User: The target is a DUF3887 domain-containing protein from Pedobacter: MKRIIVVGLLSFISLTSFGQDKKVDELLNRWRDCFNKQDYKSAYELYTLGYKQKVSEGVVTKQMKEVYNMMGKLKSIKFVSYKDYVYKYTFYSKANHIEGDVSIVVSKDYQLGYLSFDSIGGTDDPPPIAN

The starting design is a 94-residue minibinder: MMEPRRARYRFNIDDVVYDILVTVLPRGLRVNVEIASRGPFGPMYVDLRYSPRKALRFLRIFLESAGVSEEEVEEVLREVREAIEEVEEYLRSQ

Backbone model:
């Protein structure tokens, strides 16, 4: 009986992460799809009205173009944490061996209030050799 | 081992300040490119370590994307290439 409960609990934990929101995942994936297509107008439309009043489409487009030219398409985006109303994800781009973090703030109606590439790092060094 | 060779560049384009530090590392002959940008869209930090060829290609693409003039792009690339060549010469003499 106790083994069944432990297995069930572990399975439940592996299916969800604390603070992860499926609709936020879907929002970020829609943003990624727009970004990967270089459809920055559609990506900009995912943002809140308040954001769009402060930041023009031209400014956001320039930033996204710079990031796309650095990284190319974003292959994987994985949830890391939810802290202080900020969702953090990691991403990977194979083309330039680039990985890093993206942080987003999401409105109650699931629009982007903020998206930032907090850190972008990588190397084309060969893998380390054991010993 | 010789000291790393460093070059720093700053550009202000369309209200974005770009602060770029390029370091040519003699160990393994690597080029580290650090970029900090600040503007209306918020801060962004980049820290990449590449082979000389990839670093030069990356710098060209980034500087062109940021709107740096062709003349300034070529000047940066020439200076970085010269630093790479100085390190290569040192390494051959060891």
């Amino acid at each position: 009986m106790k083994r069944i409960i432990v297995v069930g609990l572990l399975s439940f934990i592996s299916l969800t992460s604390f603070g992860q929101d499926k609709k936020v995942d879907e929002l970020l994936n829609r943003w990624r799809d727009c970004f990967n297509k270089q459809d920055y107008k559609s990506a900009y439309e995912l943002y809140t009205l308040g954001y769009k009043q402060k930041v023009s489409e031209g400014v956001v487009t320039k930033q996204m173009k710079e990031v796309y030219n650095m990284m190319g398409k974003l292959k994987s985006i994985k949830f890391v944490s939810y802290k202080d109303y900020v969702y953090k994800y990691t991403f990977y781009s194979k083309a330039n061996h680039i990985e890093g973090d993206v942080s987003i703030v999401v409105s109650k109606d699931y629009q982007l209030g903020y998206l930032s590439f907090d850190s972008i790092g990588g190397t084309d060094d060969p893998p380390p050799i054991a010993n | 081992m010789m000291e790393p060779r460093r070059a720093r560049y700053r550009f202000n384009i369309d209200d974005v300040v770009y602060d770029i530090l390029v370091t040519v590392l003699p160990r393994g002959l690597r080029v580290n490119v650090e970029i900090a940008s600040r503007g209306p869209f918020g801060p962004m930090y980049v820290d990449l370590r590449y082979s000389p060829r990839k670093a030069l290609r990356f710098l060209r693409i980034f500087l062109e994307s940021a709107g740096v003039s062709e003349e300034e792009v070529e000047e940066v690339l020439r200076e970085v290439r010269e630093a790479i060549e100085e390190v290569e010469e040192y390494l051959r003499s060891q």

Where do they meet?

Expert: The binder's fourth strand pairs with the target's backbone from Ile120 to Asp124. Binder Met44, Val46, Leu48, Phe58 and Phe62 cover a hydrophobic patch formed by target Met70, Ile98 and Ile120. Nearby lie a target helix bearing Lys62, Glu66 and Asn69, and an acidic loop with Asp124 and Asp125. Every structure and outcome here is computed, with no experiment to confirm it. Each trial edits the working design, the best binder so far.

User: If the binder carries p.Tyr18Gln, p.Pro40Val and p.Tyr50Asn, does predicted binding get stronger?

Expert: No, it weakens greatly. Originally, strand residue Tyr18 hydrogen-bonds to target Lys62 and Glu66, loop residue Pro40 grazes target Val55 and Val59, and strand residue Tyr50 rests against target Thr123 and Asp124. The variant cannot be placed reliably. Losing the aromatic rings may matter, but no edit is isolated.

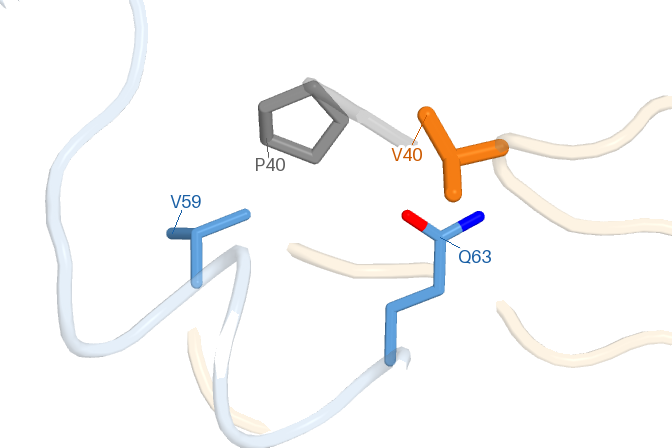
Binder p.Pro40Val on the earlier pose near target Val59 and Gln63, with the old side chain gray, the new one orange and target residues blue. Here and below, any dashes link polar atoms that lie close in one sampled model; the text goes by what most predictions agree on, which may be fewer bonds.

User: Is p.Tyr50Lys predicted to be the better binder?

Expert: No, predicted far worse, with no dependable pose. Lysine might seem suited to target Asp124, but a flexible, charged chain probably cannot replace the broad ring that lies against the target's loop.

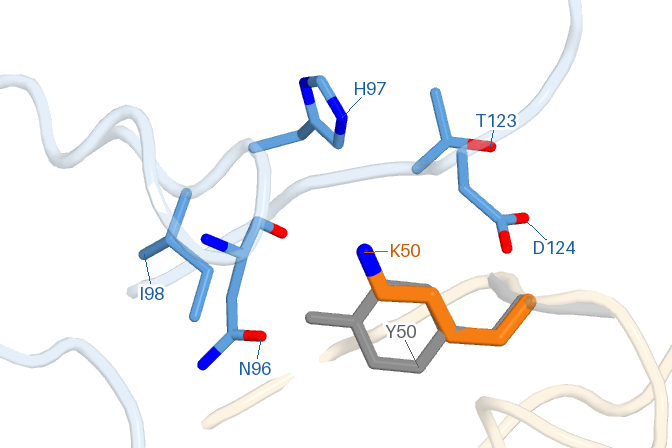
Binder p.Tyr50Lys on the earlier pose, near target Ile98, Thr123 and Asp124.

User: Where does p.Arg57Ser land relative to the working design?

Expert: Far below it in the predictions. Arg57, in the binder's first helix, has no consistent target contact, yet the serine variant has no trustworthy placement. The contacts do not explain this.

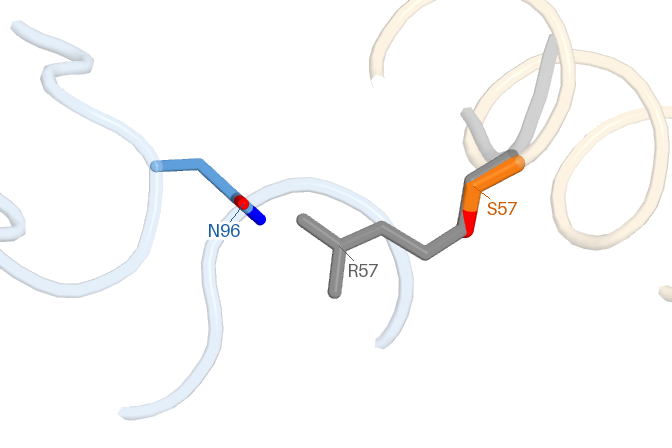
Binder p.Arg57Ser on the earlier pose, near target Asn96.

User: For p.Val16Leu, p.Phe41Leu and p.Tyr45Arg together, which way does predicted binding move?

Expert: It stays about level, so the working design stands. Strand position 16 remains at the fringe, near target Lys62. Loop residue 41 trades target Val59 for Met64 and Phe117, stays against Gln63 and gains backbone hydrogen bonds. Arg45 keeps the backbone pairing with target Ile120, which needs no particular side chain. Lost contacts, including binder Met44 with target Met70, may offset the gains.

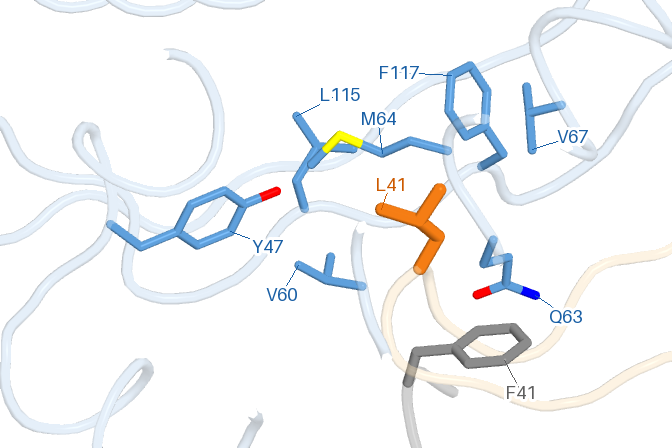
Binder p.Phe41Leu, with the old binder laid onto the new pose, near target Gln63, Met64 and Phe117.

User: I need a binder at least as good as the working design. Does p.Tyr50Asp with p.Phe62Val clear that bar?

Expert: No, it is predicted to fall far short. Its pose is uncertain. Aspartate replaces the ring beside target Asp124 with a like charge, and valine shrinks a helix residue that covers target Met70. Either could hurt.

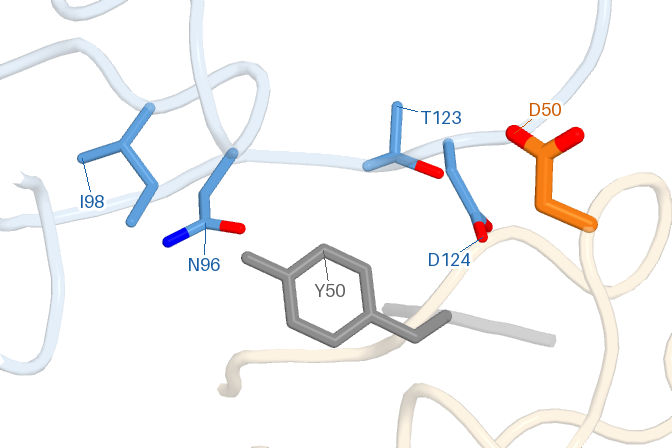
Binder p.Tyr50Asp on the earlier pose, near target Thr123 and Asp124.

User: How would p.Ile13Val change the interaction?

Expert: It is predicted to weaken it. Ile13, in the first strand, only brushes target Lys62, and the valine variant has no reliable pose. So faint a contact explains little, though the missing methyl group might matter inside the binder.

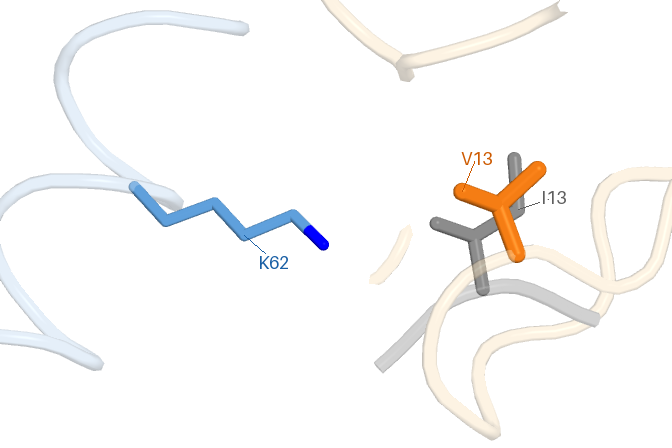
Binder p.Ile13Val near target Lys62.

User: With p.Arg49Glu, does predicted binding get stronger?

Expert: Yes, and this becomes the working design. Both residues use their backbone to bond with target Gly122, Thr123 and Asp124. Elsewhere, binder Tyr45 now pairs with target Asp118, extending the strand pairing, and binder Arg30 bonds to target Thr123, while a few other contacts fade. Adding an acid near an acidic loop is a surprising gain, so the effect may be indirect.

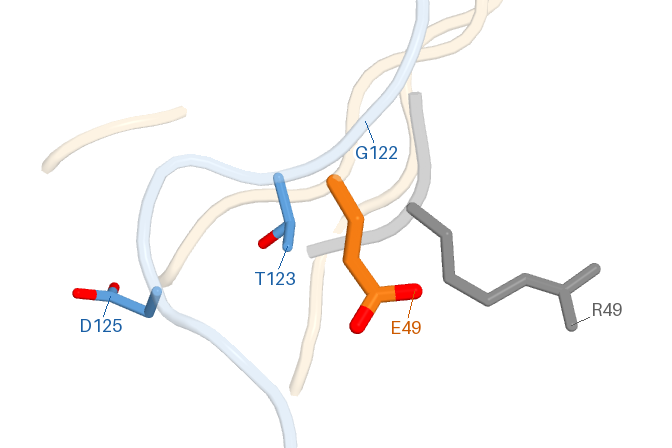
Binder p.Arg49Glu near target Gly122, Thr123 and Asp125.

User: Is p.Arg6Glu with p.Leu29Gly predicted to be the better binder?

Expert: No, predicted worse. Neither strand position holds a target contact before or after, although binder Phe41 loses its backbone bond to target Ser116. Glycine may loosen the binder's sheet, but the edits are not separated.

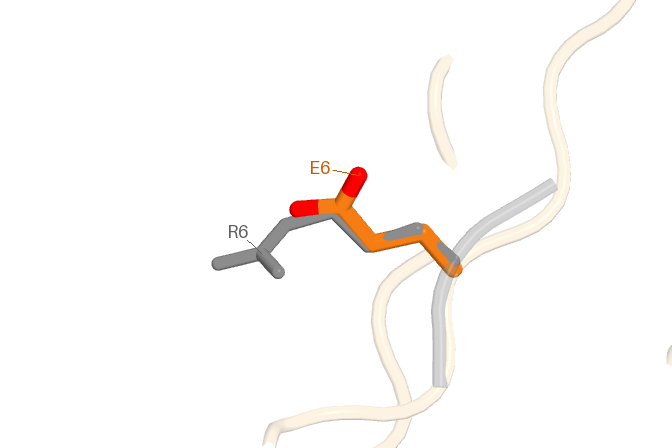
Binder p.Arg6Glu, with the old binder laid onto the new pose and no target residue close enough to draw.

User: Where does p.Phe41Tyr with p.Ala66Met land?

Expert: Far below the working design, as modelled. Tyr41 stays against target Gln63 and reaches Leu115 and Phe117, but loses the bond to Ser116. In the binder's helix, Met66 merely skims target Lys62 and Glu66, where alanine had a backbone bond to Lys62. Binder Tyr45 also stops pairing with target Asp118, suggesting a poorer fit along the strand.

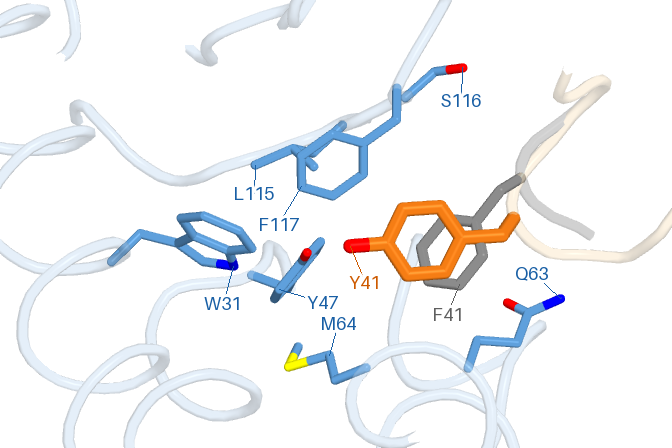
Binder p.Phe41Tyr near target Gln63, Leu115 and Phe117.

User: For p.Ser37Arg with p.Tyr45Ala, which way does predicted binding move?

Expert: Upward, and both edits are carried forward. Ser37, in the third strand, has no lasting target contact, whereas arginine's long, positive side chain forms a salt bridge with target Glu66. Ala45 preserves the backbone pairing with target Asp118 and Ile120. The salt bridge is a plausible cause, though removing the ring may also contribute.

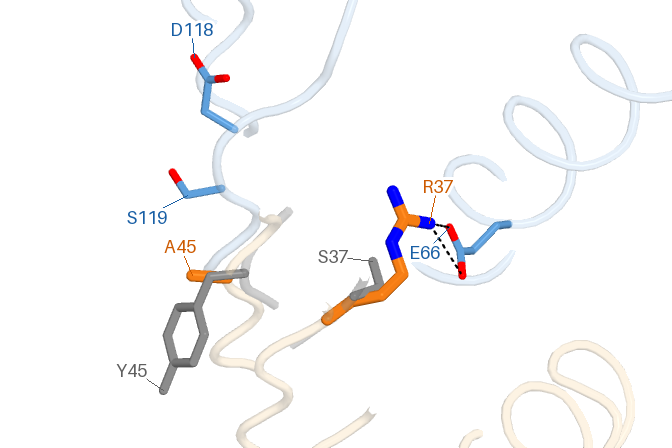
Binder p.Ser37Arg and p.Tyr45Ala near target Glu66, Asp118 and Ser119.

User: Does p.Leu48Val at least match the working design?

Expert: No, it falls far short in the predictions. Leu48 reaches from the pairing strand to target Met70, Ile98 and Gly121. Valine loses Met70 and only grazes Ile98, Gly121 and Gly122. Although valine suits strands, it seems too short to fill this space.

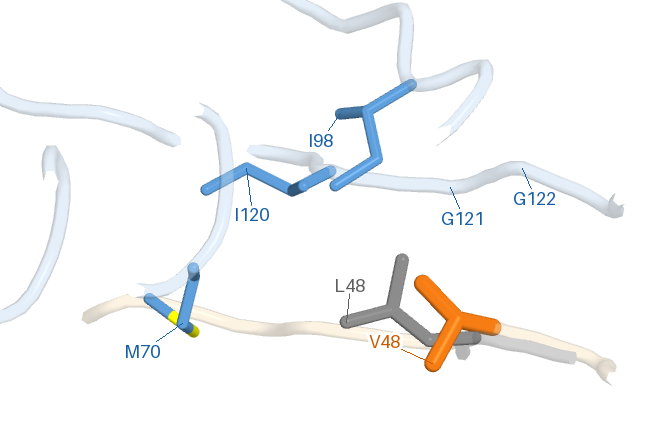
Binder p.Leu48Val near target Met70, Ile98 and Gly121.

User: How would p.Phe41Tyr, p.Phe58Lys and p.Ala66Met change the interaction?

Expert: They are predicted to strengthen it greatly, and all three join the working design. Positions 41 and 66 go from no stable contact to Tyr41 lying against target Val55, Val59 and Gln63, and Met66 making a backbone bond to target Lys62. In the helix, Lys58 gives up phenylalanine's contact with target Met70 and hydrogen-bonds to the backbone of target Asn69, while binder Met44 regains Met70.

The edits at 41 and 66 fared badly earlier, so context matters. Lys58 may make the difference, but Arg37 and Ala45 have also arrived since then.

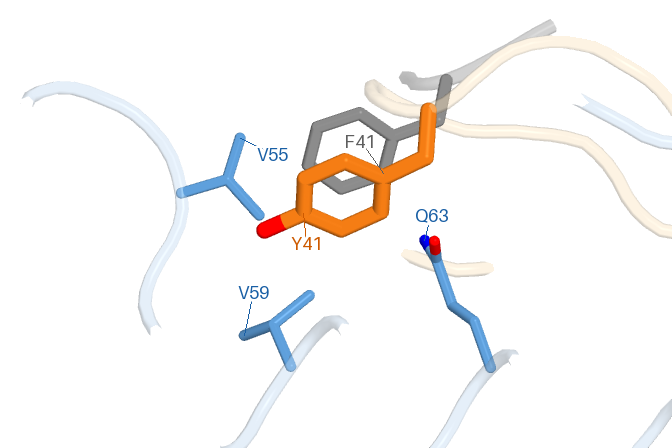
Binder p.Phe41Tyr near target Val55, Val59 and Gln63.

User: With p.Ala45His, does predicted binding get stronger?

Expert: No, it stays about the same, and alanine remains. Histidine makes the same backbone bonds to target Asp118 and Ile120, consistent with a position that works mainly through its backbone.

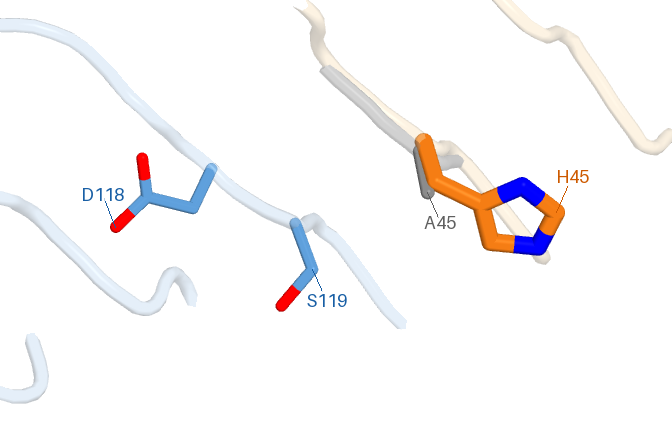
Binder p.Ala45His near target Asp118 and Ser119.

User: Is the variant with p.Tyr18Lys, p.Tyr50Phe and p.Phe62Ile predicted to be better?

Expert: No, predicted far worse. Lys18 replaces tyrosine's hydrogen bond and ring contact at target Glu66 with a salt bridge. Phe50 sits against target Asp124, which Tyr50 by now touches only lightly. Ile62 loses phenylalanine's contacts with target Asn69 and Met70, and binder Lys54 loses its salt bridge to Asp124. New charge pairs apparently cannot offset the losses, though no single edit can be blamed.

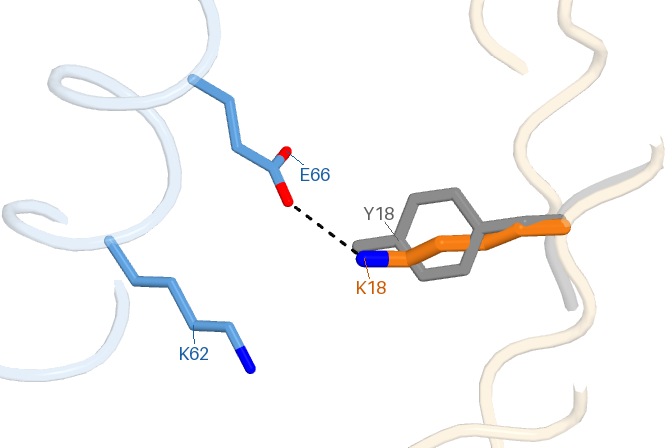
Binder p.Tyr18Lys near target Lys62 and Glu66.

User: Where does p.Ser65Tyr with p.Met66Asn land?

Expert: Its predicted place is far below the working design. Binder Ser65 lies lightly against target Lys62, Glu66 and Asn69, and Met66 bonds to that same lysine. The variant finds no credible pose. Tyrosine may crowd the facing helices, or asparagine, a poorer helix former, may unsettle the binder.

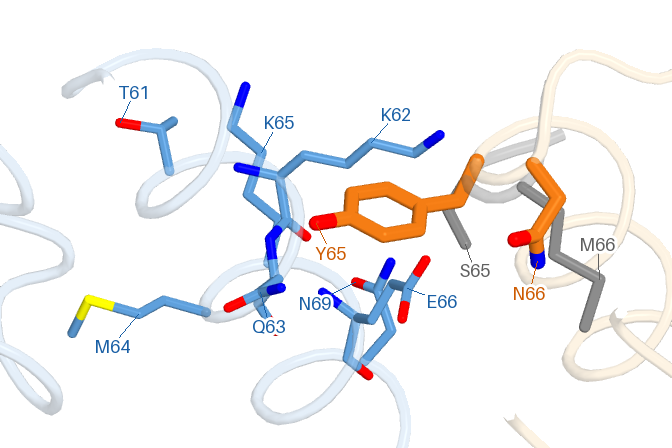
Binder p.Ser65Tyr and p.Met66Asn on the earlier pose, near target Lys62, Glu66 and Asn69.

User: For p.Ala45His, p.Asp47Lys and p.Ser65Asp, which way does predicted binding move?

Expert: Sharply downward. His45 keeps its pairing with target Ile120 but loses Asp118. Strand residue 47 retains its backbone bonds to target Ile120 and Gly122, and Asp65 gains a hydrogen bond to target Asn69. Since His45 alone is neutral, suspicion falls on the other edits or the combination. Asp65 might, for example, be repelled by target Glu66.

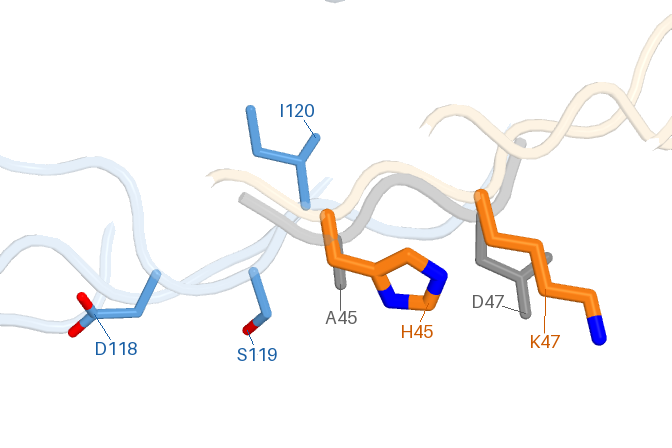
Binder p.Ala45His and p.Asp47Lys near target Asp118, Ser119 and Ile120.

User: Does p.Ala45Lys with p.Leu48Val at least match the working design?

Expert: No, it is predicted to fall short. Lys45 keeps the backbone pairing. Val48 contacts target Ile98, Ile120 and Gly121 but again loses Met70, as does binder Met44, despite new bonds at the acidic loop. This fits the earlier suggestion that valine is too short.

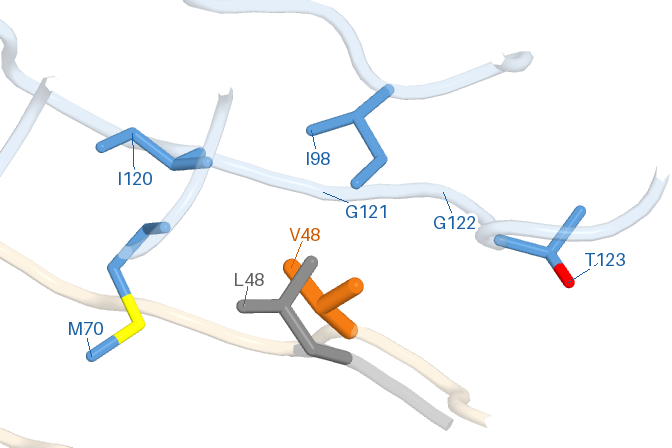
Binder p.Leu48Val near target Met70, Ile98 and Ile120.

User: Which design is best overall, and what does this target want?

Expert: The best carries p.Ser37Arg, p.Phe41Tyr, p.Tyr45Ala, p.Arg49Glu, p.Phe58Lys and p.Ala66Met. It is predicted to be far better than the start, with a confidently modelled interface: MMEPRRARYRFNIDDVVYDILVTVLPRGLRVNVEIARRGPYGPMAVDLEYSPRKALRKLRIFLESMGVSEEEVEEVLREVREAIEEVEEYLRSQ

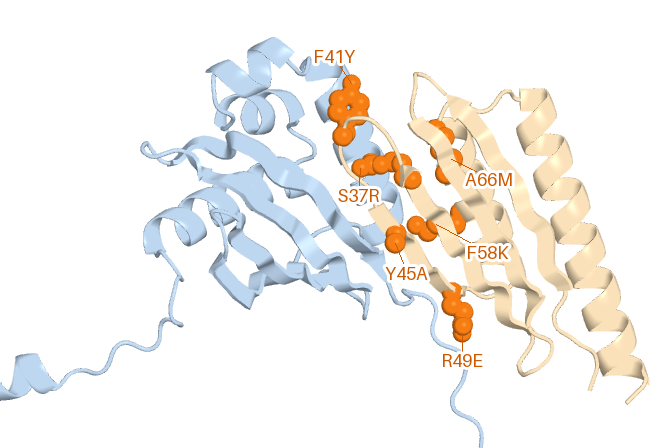
The final complex, with the target pale blue, the binder pale orange and side chains that differ from the start as orange spheres.

The predictions favor a binder strand that pairs with target Asp118 to Gly122 through the backbones of positions 45, 47 and 49. Position 45 accepts alanine or histidine, and 49 prefers glutamate to arginine. Binder Met44, Val46, Leu48 and Phe62 supply hydrophobic cover around target Met70, with leucine's reach favored at 48.

Around that core, the best model has binder Tyr18 and Arg37 engaging target Glu66, and Lys54 pairing with target Asp124. Tyr41, Lys58 and Met66 meet the target's helix and are supported only as a set.

The predictions argue against shortening Leu48 or Ile13, putting serine at 57, or making Tyr50 a lysine. Replacing Tyr18, Phe62 or Ser65 also looks risky, though those edits appear only in combinations. A new salt bridge or hydrogen bond does not by itself ensure better predicted binding, especially when the cover over target Met70 thins.